Fitting a nanobody to a DUF7660 protein

A glutamate closes the target chain, and the starting nanobody surrounds it with arginines and tyrosines. The target is a DUF7660 domain-containing protein, and the rest of its site includes an acidic helix, a histidine-bearing loop and a cluster of hydrophobic side chains. All structures and binding effects here are computed rather than measured, so they may be mistaken.

Target sequence: MQKTLFEIVNEVQDEATFIAFLSALSIDRQAHGDEWQQDSIDSFLEAAVDWGRESVEGLTHYEKPDNPWKRCAQIMYMGKIYE

Starting nanobody: EVQLVESGGGVVQPGGSLRLSCAASGFTFDNLTTYWYRQAAGIERELIARIRLNSEITYVDSVKGRFTISRDNSENTMYLQMNSLRAEDTGLYYCAAEDIDWQNGEEKRYWGQGTLVTVSS

The two are predicted to dock like this:
Amino acid sequence: MQKTLFEIVNEVQDEATFIAFLSALSIDRQAHGDEWQQDSIDSFLEAAVDWGRESVEGLTHYEKPDNPWKRCAQIMYMGKIYE
Amino acid sequence: EVQLVESGGGVVQPGGSLRLSCAASGFTFDNLTTYWYRQAAGIERELIARIRLNSEITYVDSVKGRFTISRDNSENTMYLQMNSLRAEDTGLYYCAAEDIDWQNGEEKRYWGQGTLVTVSS
Repeated sequence: MQKTLFEIVNEVQDEATFIAFLSALSIDRQAHGDEWQQDSIDSFLEAAVDWGRESVEGLTHYEKPDNPWKRCAQIMYMGKIYE
Repeated sequence: EVQLVESGGGVVQPGGSLRLSCAASGFTFDNLTTYWYRQAAGIERELIARIRLNSEITYVDSVKGRFTISRDNSENTMYLQMNSLRAEDTGLYYCAAEDIDWQNGEEKRYWGQGTLVTVSS
């Protein structure tokens, strides 16, 4: 019944849903921090920046959304998993 | 069905060389980040080399200058050339690829079963 973090990021569409995503991301770090690819704030931000730059023009399986709240949420999510 | 299959592992003397292969089926490596990991007994799995979406290659310090990652898109195969092997390189070597399909809401990481490398005299 509980939505995954990936499902939550995909539902972001405005400020309220973005803040809800940040809350879910924070809880996920506390509860499942050992599953995160990055072990520091610095490396988390670096991963987010790297993926953000690499995906500016889209990717084969990624169309960049027009909605800036969703785009920002996606970049932050990738800070967790992008190596 | 999507599969990654590693091969090329074996027993080798210190100072020796091995070339690992990772063949993909059911998908292609293009536009994916691809990785080699290793796992020694009793230790967490360690990322050792990767090729990112922009073709940037990164190695962990312990293998720099000794290991070379590469990809042959025409054969849909990724390689790890391992030279100057040491006892501490012994372990199970895995390849992995990550595909996030944002349009279809699918997040997938593919893993091989691993190929064993033993460095012993």

Numbering runs sequentially along each chain, without an antibody scheme. Substitutions are always in the binder, and each variant is built on and compared with the reference, the best design so far.

1. Q: What does Asn54Leu/Glu106Arg do? A: It is predicted to boost binding, and it becomes the reference. In CDR2, Leu54 rests against target Glu54 as the asparagine did, while CDR3 position 106 still only grazes target Phe6. Binder Glu107 gains contact with target Ile81, but binder Asp99 loses its hydrogen bond to target His61. These contacts do not clearly explain the gain, though a less negative binder may suit this acidic site.

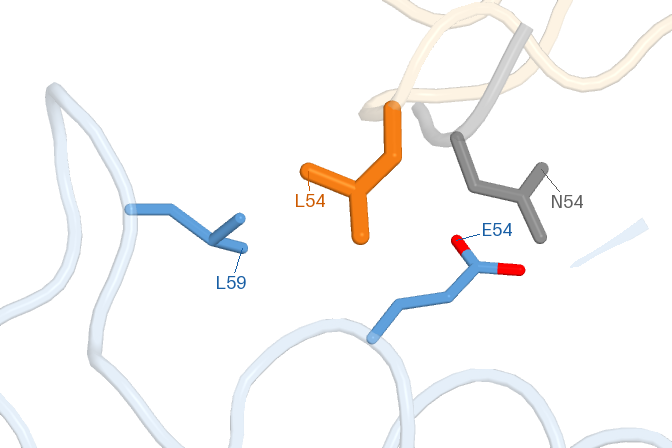
Asn54Leu beside target Glu54 and Leu59, with the old side chain gray, the new one orange and target residues blue. Here and below, any dashes link polar atoms that lie close in one sampled model; a bond that most other predictions lack is treated as absent in the text.

2. Q: How does Asn31Asp/Leu53Ile/Glu107Phe compare? A: Predicted binding is about the same, so the reference stays. In CDR1, Asp31 keeps a hydrogen bond to target Thr60 and adds one to its backbone. Binder Ile53 trades target Tyr82 for Glu54, and binder Phe107 lies against target Tyr77 where glutamate made a hydrogen bond. The gains and losses may cancel.

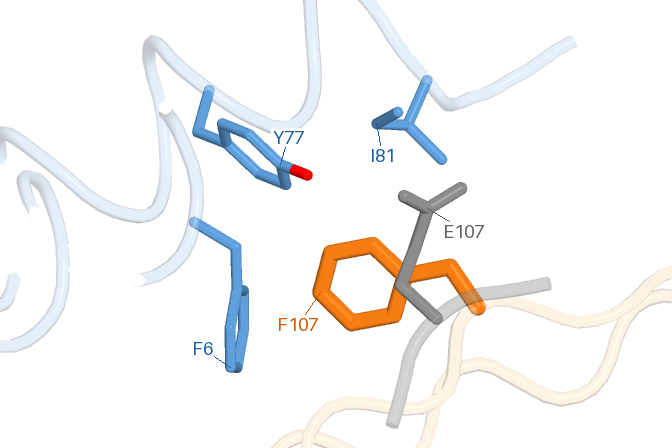
Glu107Phe with target Phe6, Tyr77 and Ile81.

3. Q: What about Asn31Asp/Arg52Gly? A: This pair is predicted to diminish binding. In the reference, binder Arg52 forms salt bridges with target Asp50 and Glu54, leans on Tyr82 and hydrogen-bonds to the Glu83 backbone. Glycine has no side chain to do this, making it the likelier cause, although the variant cannot be placed reliably on the target.

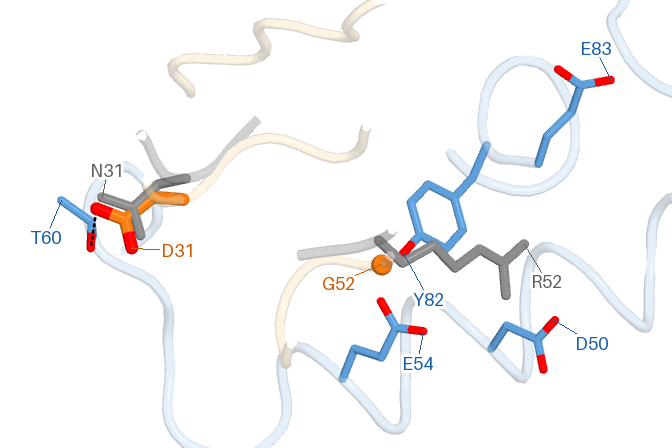
Arg52Gly and Asn31Asp with target Asp50, Glu54, Thr60, Tyr82 and Glu83.

4. Q: What follows from Asp101Ser/Glu107Phe? A: Binding is expected to diminish. Binder Asp101 normally sits against target His61, and the smaller, neutral serine may support that loop contact less well. Phe107 was tolerated in variant 2, which points toward the serine, but the new contacts are too uncertain to tell.

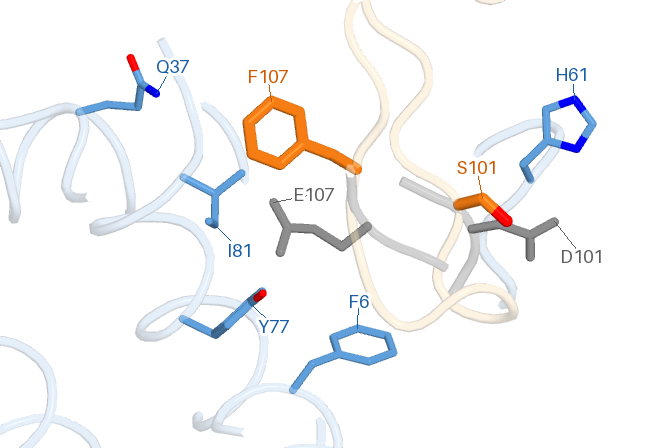
Glu107Phe and Asp101Ser with target Phe6, His61, Tyr77 and Ile81.

5. Q: How does Tyr35Asp/Arg50His fare? A: It is predicted to diminish binding sharply. Both original residues touch target Glu83, and binder Arg50 hydrogen-bonds to its backbone. No dependable arrangement emerges, but adding an acid while removing a positive charge plausibly repels this terminal glutamate.

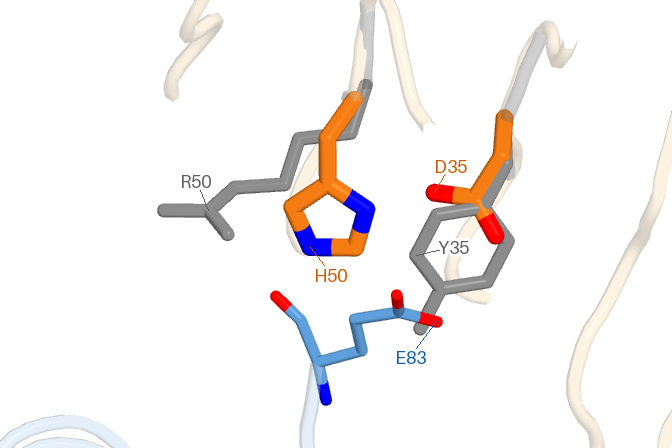
Arg50His and Tyr35Asp near target Glu83, laid onto the earlier design's pose.

6. Q: And Tyr35His/Arg50Pro, at the same positions? A: Greatly diminished binding is again the prediction, with the complex poorly defined. No acid is added here, so losing the original contacts with target Glu83 may be enough. Proline could also distort the binder's backbone.

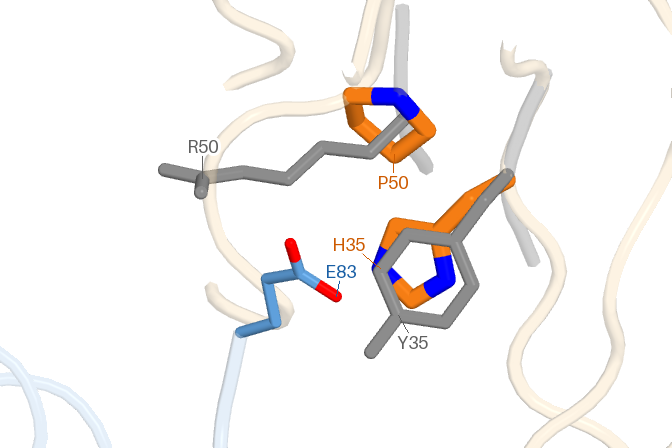
Arg50Pro and Tyr35His near target Glu83, overlaid on the earlier design's pose.

7. Q: What happens with Thr33Glu/Tyr35Arg/Arg52Lys? A: The trio is predicted to diminish binding steeply, and its placement is uncertain. Lysine keeps the charge of binder Arg52 but lacks the flat, branched tip suited to bridging target Asp50, Glu54 and Glu83. The tyrosine ring against target Glu83 also goes, and an acid replaces a threonine that skimmed target Tyr82. Any of these could contribute.

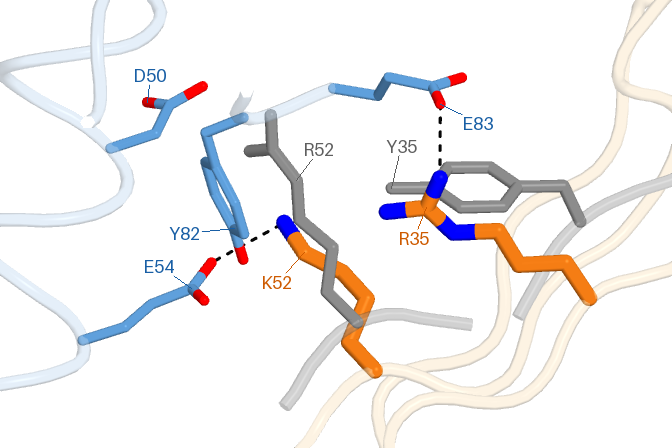
Arg52Lys and Tyr35Arg with target Asp50, Glu54, Tyr82 and Glu83.

8. Q: What is the effect of Trp102Leu/Glu107Lys? A: Modelled binding diminishes. In the reference, CDR3's Trp102 nestles among target residues including Phe6, Val9, Trp51, Tyr62, Tyr77 and Met78. Leucine is hydrophobic but probably too small for that pocket, while lysine replaces a hydrogen-bond partner of target Tyr77. Without a trustworthy structure, both explanations remain inferences.

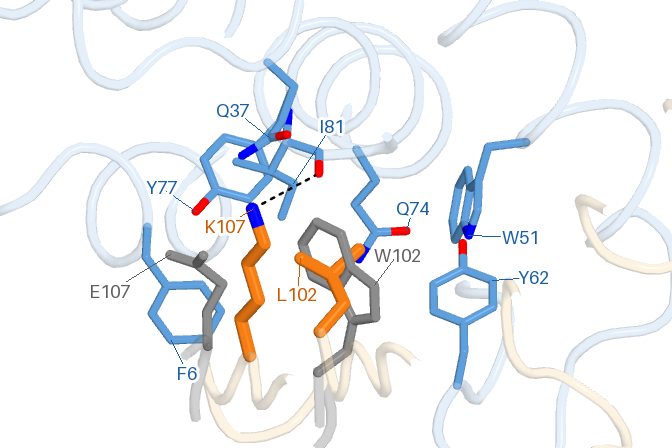
Trp102Leu and Glu107Lys with target Phe6, Trp51, Tyr62, Gln74, Tyr77 and Ile81.

9. Q: Where does Asn31Leu/Gln103Tyr/Glu107Leu land? A: It is predicted to diminish binding. Binder Tyr103 settles against target His61 and Glu63, which glutamine only brushed, but the leucines give up hydrogen bonds to target Thr60 and Tyr77. Binder Glu56 and Glu98 also end up near target Asp50 and Glu83, respectively. Lost bonds and like charges may outweigh the added packing.

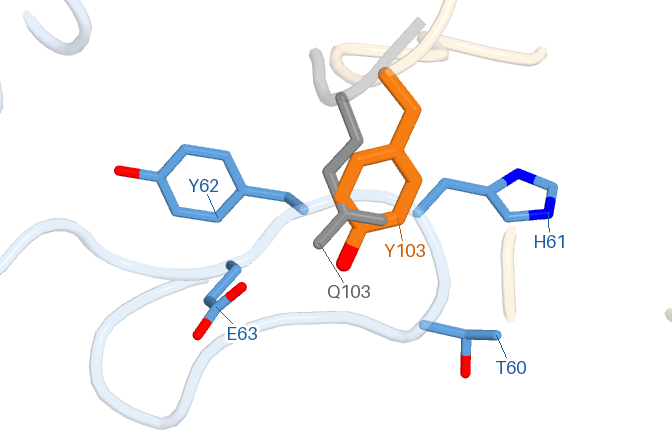
Gln103Tyr with target Thr60, His61, Tyr62 and Glu63.

10. Q: What comes of Leu53Arg/Trp102Thr/Arg109His? A: Binding is computed to diminish greatly, with no clear docking geometry. Small, polar threonine probably leaves the tryptophan's pocket largely empty. Histidine is unlikely to sustain binder Arg109's salt bridge with target Glu83, and arginine brings charge where leucine met target Leu59 and Tyr82.

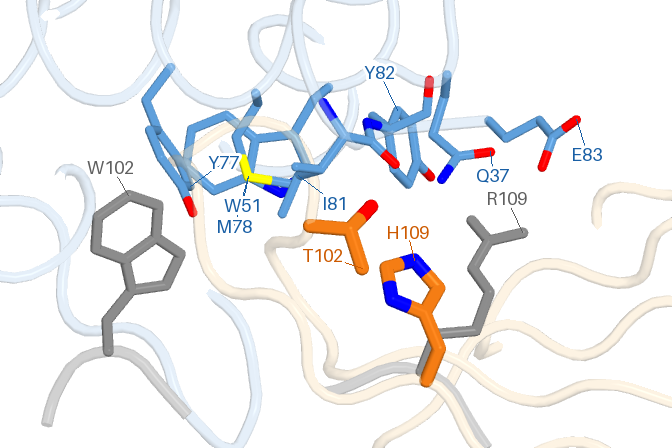
Trp102Thr and Arg109His on the earlier design's pose, with target Trp51, Tyr77, Met78 and Glu83.

11. Q: How about Asn31Asp/Arg109Tyr? A: The prediction is diminished binding. The new contacts are unresolved, but neutral tyrosine cannot replace a salt bridge to target Glu83. Since binder Asp31 was tolerated in variant 2, the missing arginine is the stronger suspect.

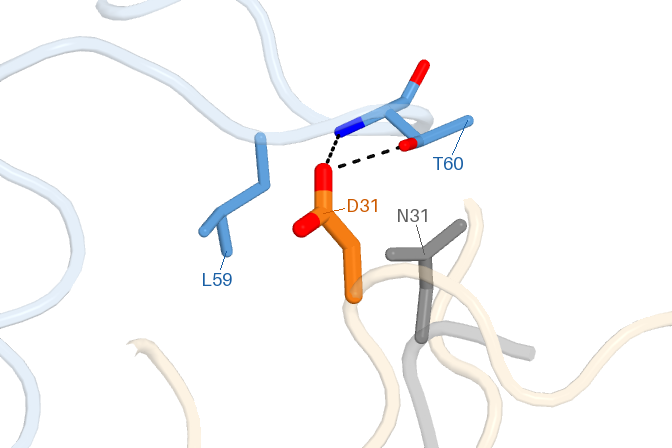
Asn31Asp beside target Leu59 and Thr60.

12. Q: What does Asn31Asp/Glu107Phe do? A: It leaves predicted binding essentially unchanged and is not carried forward. Binder Asp31 only grazes target Thr60, while binder Phe107 meets target Phe6 and Tyr77 without glutamate's hydrogen bond. Tolerance of this pair adds to the suspicion that their partner substitutions caused the losses in variants 3, 4 and 11.

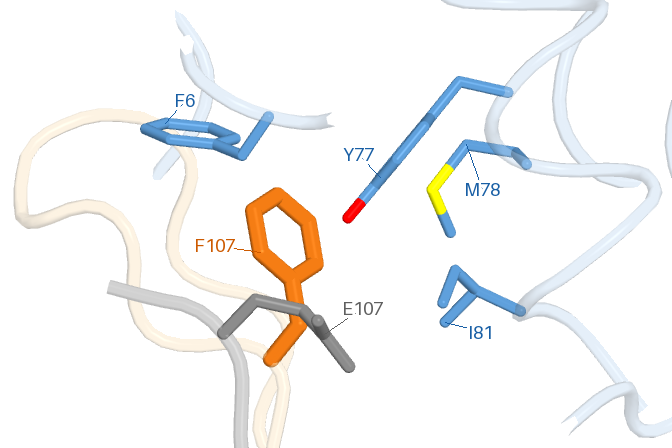
Glu107Phe with target Phe6, Tyr77, Met78 and Ile81.

13. Q: How does Leu32Tyr/Arg52Gly/Arg109Glu turn out? A: It is expected to diminish binding severely, and no reliable complex emerges. Binder Leu32 had no consistent target contact, but both arginines made salt bridges. Losing them and placing an acid near target Glu83 probably spoils the charge match.

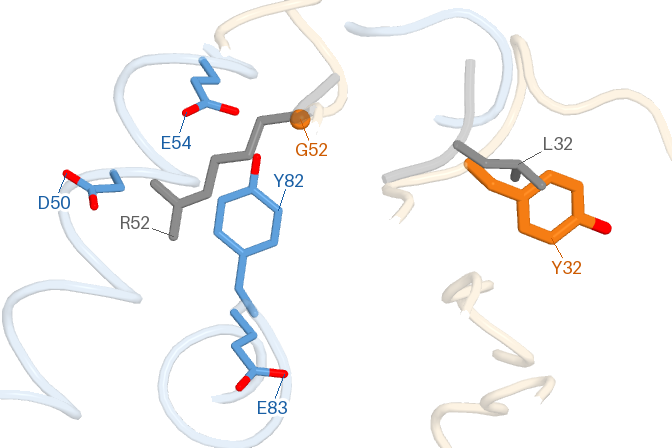
Arg52Gly and Leu32Tyr on the earlier design's pose, with target Asp50, Glu54, Tyr82 and Glu83.

14. Q: What happens with Leu53Ile/Glu98Arg/Ile100Phe? A: It is predicted to boost binding greatly and becomes the reference. Where binder Glu98 hardly reached target Ile81, Arg98 hydrogen-bonds to that residue's backbone and forms a salt bridge with target Glu83. Binder Phe100 keeps isoleucine's contacts with target Phe6, Met78 and Ile81 and adds Tyr77. Binder Ile53 leaves target Leu59 and Tyr82 for Glu54, gaining a backbone hydrogen bond. Elsewhere, binder Thr33 and Tyr35 gain hydrogen bonds to the target while binder Asn31 and Tyr37 lose theirs. Better charge pairing and fuller aromatic packing are plausible causes, though neither is isolated.

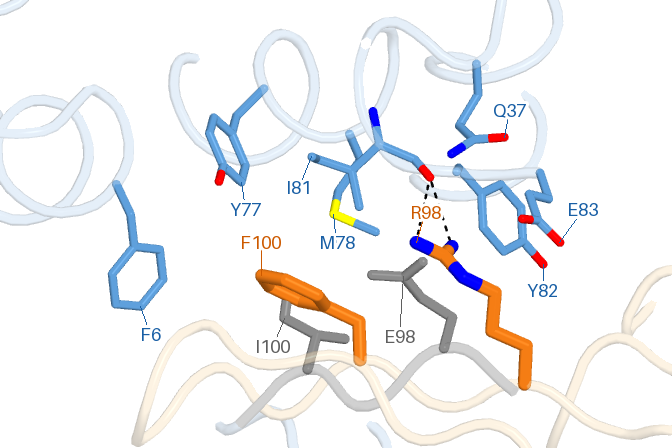
Ile100Phe and Glu98Arg with target Phe6, Tyr77, Met78, Ile81 and Glu83.

15. Q: How does Arg50Asn/Arg52Asn/Ile53Val compare? A: Predicted binding diminishes sharply. Binder Asn50 loses touch with target Glu83, and binder Asn52 rests on target Glu54, without arginine's links to target Asp50, Tyr82 and Glu83. Binder Val53 touches target Glu54 and Leu59 but lacks the backbone hydrogen bond. A new salt bridge from binder Glu56 to target Arg53 apparently cannot compensate.

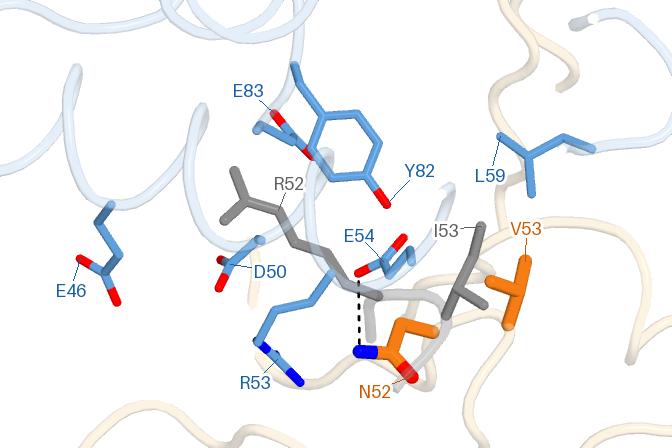
Arg52Asn and Ile53Val with target Asp50, Arg53, Glu54, Leu59, Tyr82 and Glu83.

16. Q: What about Asn31His/Ile53His/Trp102Arg? A: This set is predicted to diminish binding greatly. Binder His53 preserves the contacts with target Glu54, and position 31 stays peripheral. Binder Arg102, however, leaves the pocket and merely lies against target His61, without tryptophan's backbone hydrogen bond. The nanobody shifts, and its Arg98 loses the hydrogen bond to target Ile81. The largely hydrophobic pocket probably disfavors a buried charge.

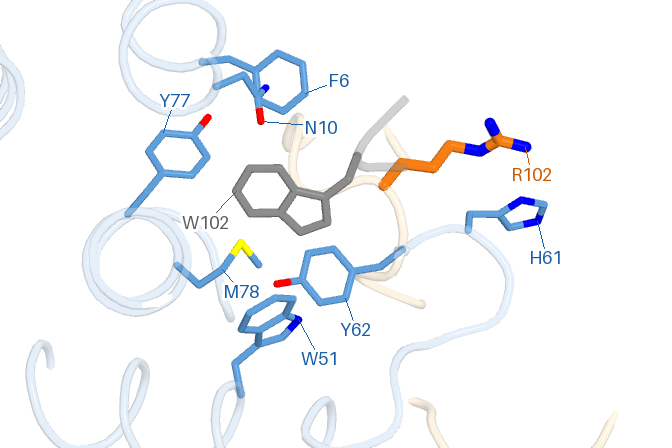
Trp102Arg with target Phe6, Trp51, His61, Tyr62, Tyr77 and Met78.

The best design overall is variant 14, which carries Leu53Ile/Asn54Leu/Glu98Arg/Ile100Phe/Glu106Arg. Its interface is modelled with confidence, and its predicted binding is far stronger than the starting nanobody's.

Final sequence: EVQLVESGGGVVQPGGSLRLSCAASGFTFDNLTTYWYRQAAGIERELIARIRILSEITYVDSVKGRFTISRDNSENTMYLQMNSLRAEDTGLYYCAARDFDWQNGREKRYWGQGTLVTVSS

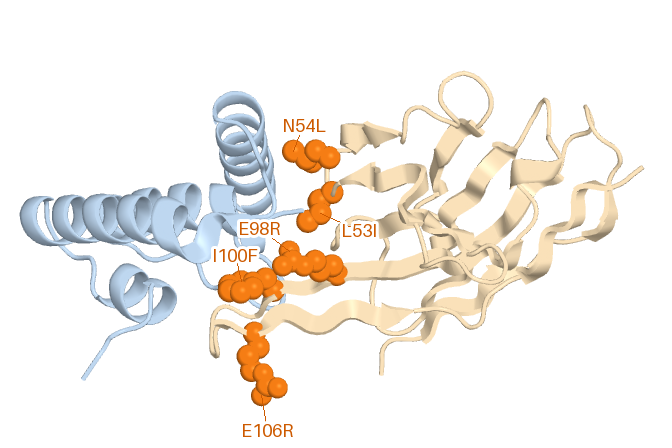
The final complex, with the target pale blue, the binder pale orange and side chains that differ from the start as orange spheres.

For this target, the predictions favor large aromatics in the binder's CDR3: Trp102 in the pocket lined by target Phe6, Trp51, Tyr62, Tyr77 and Met78, with binder Phe100 alongside. They also favor arginines at binder positions 50, 52, 98 and 109, together with Tyr35, around target Glu83, with binder Arg52 also reaching target Asp50. Binder Asp101 seems worth keeping against target His61, while binder positions 31, 53 and 107 allow some variation.

The predictions disfavor a smaller or charged side chain at binder position 102, acids facing target Glu83, and replacement of the interface arginines. Because the substitutions came in groups, these preferences are inferred from patterns across variants.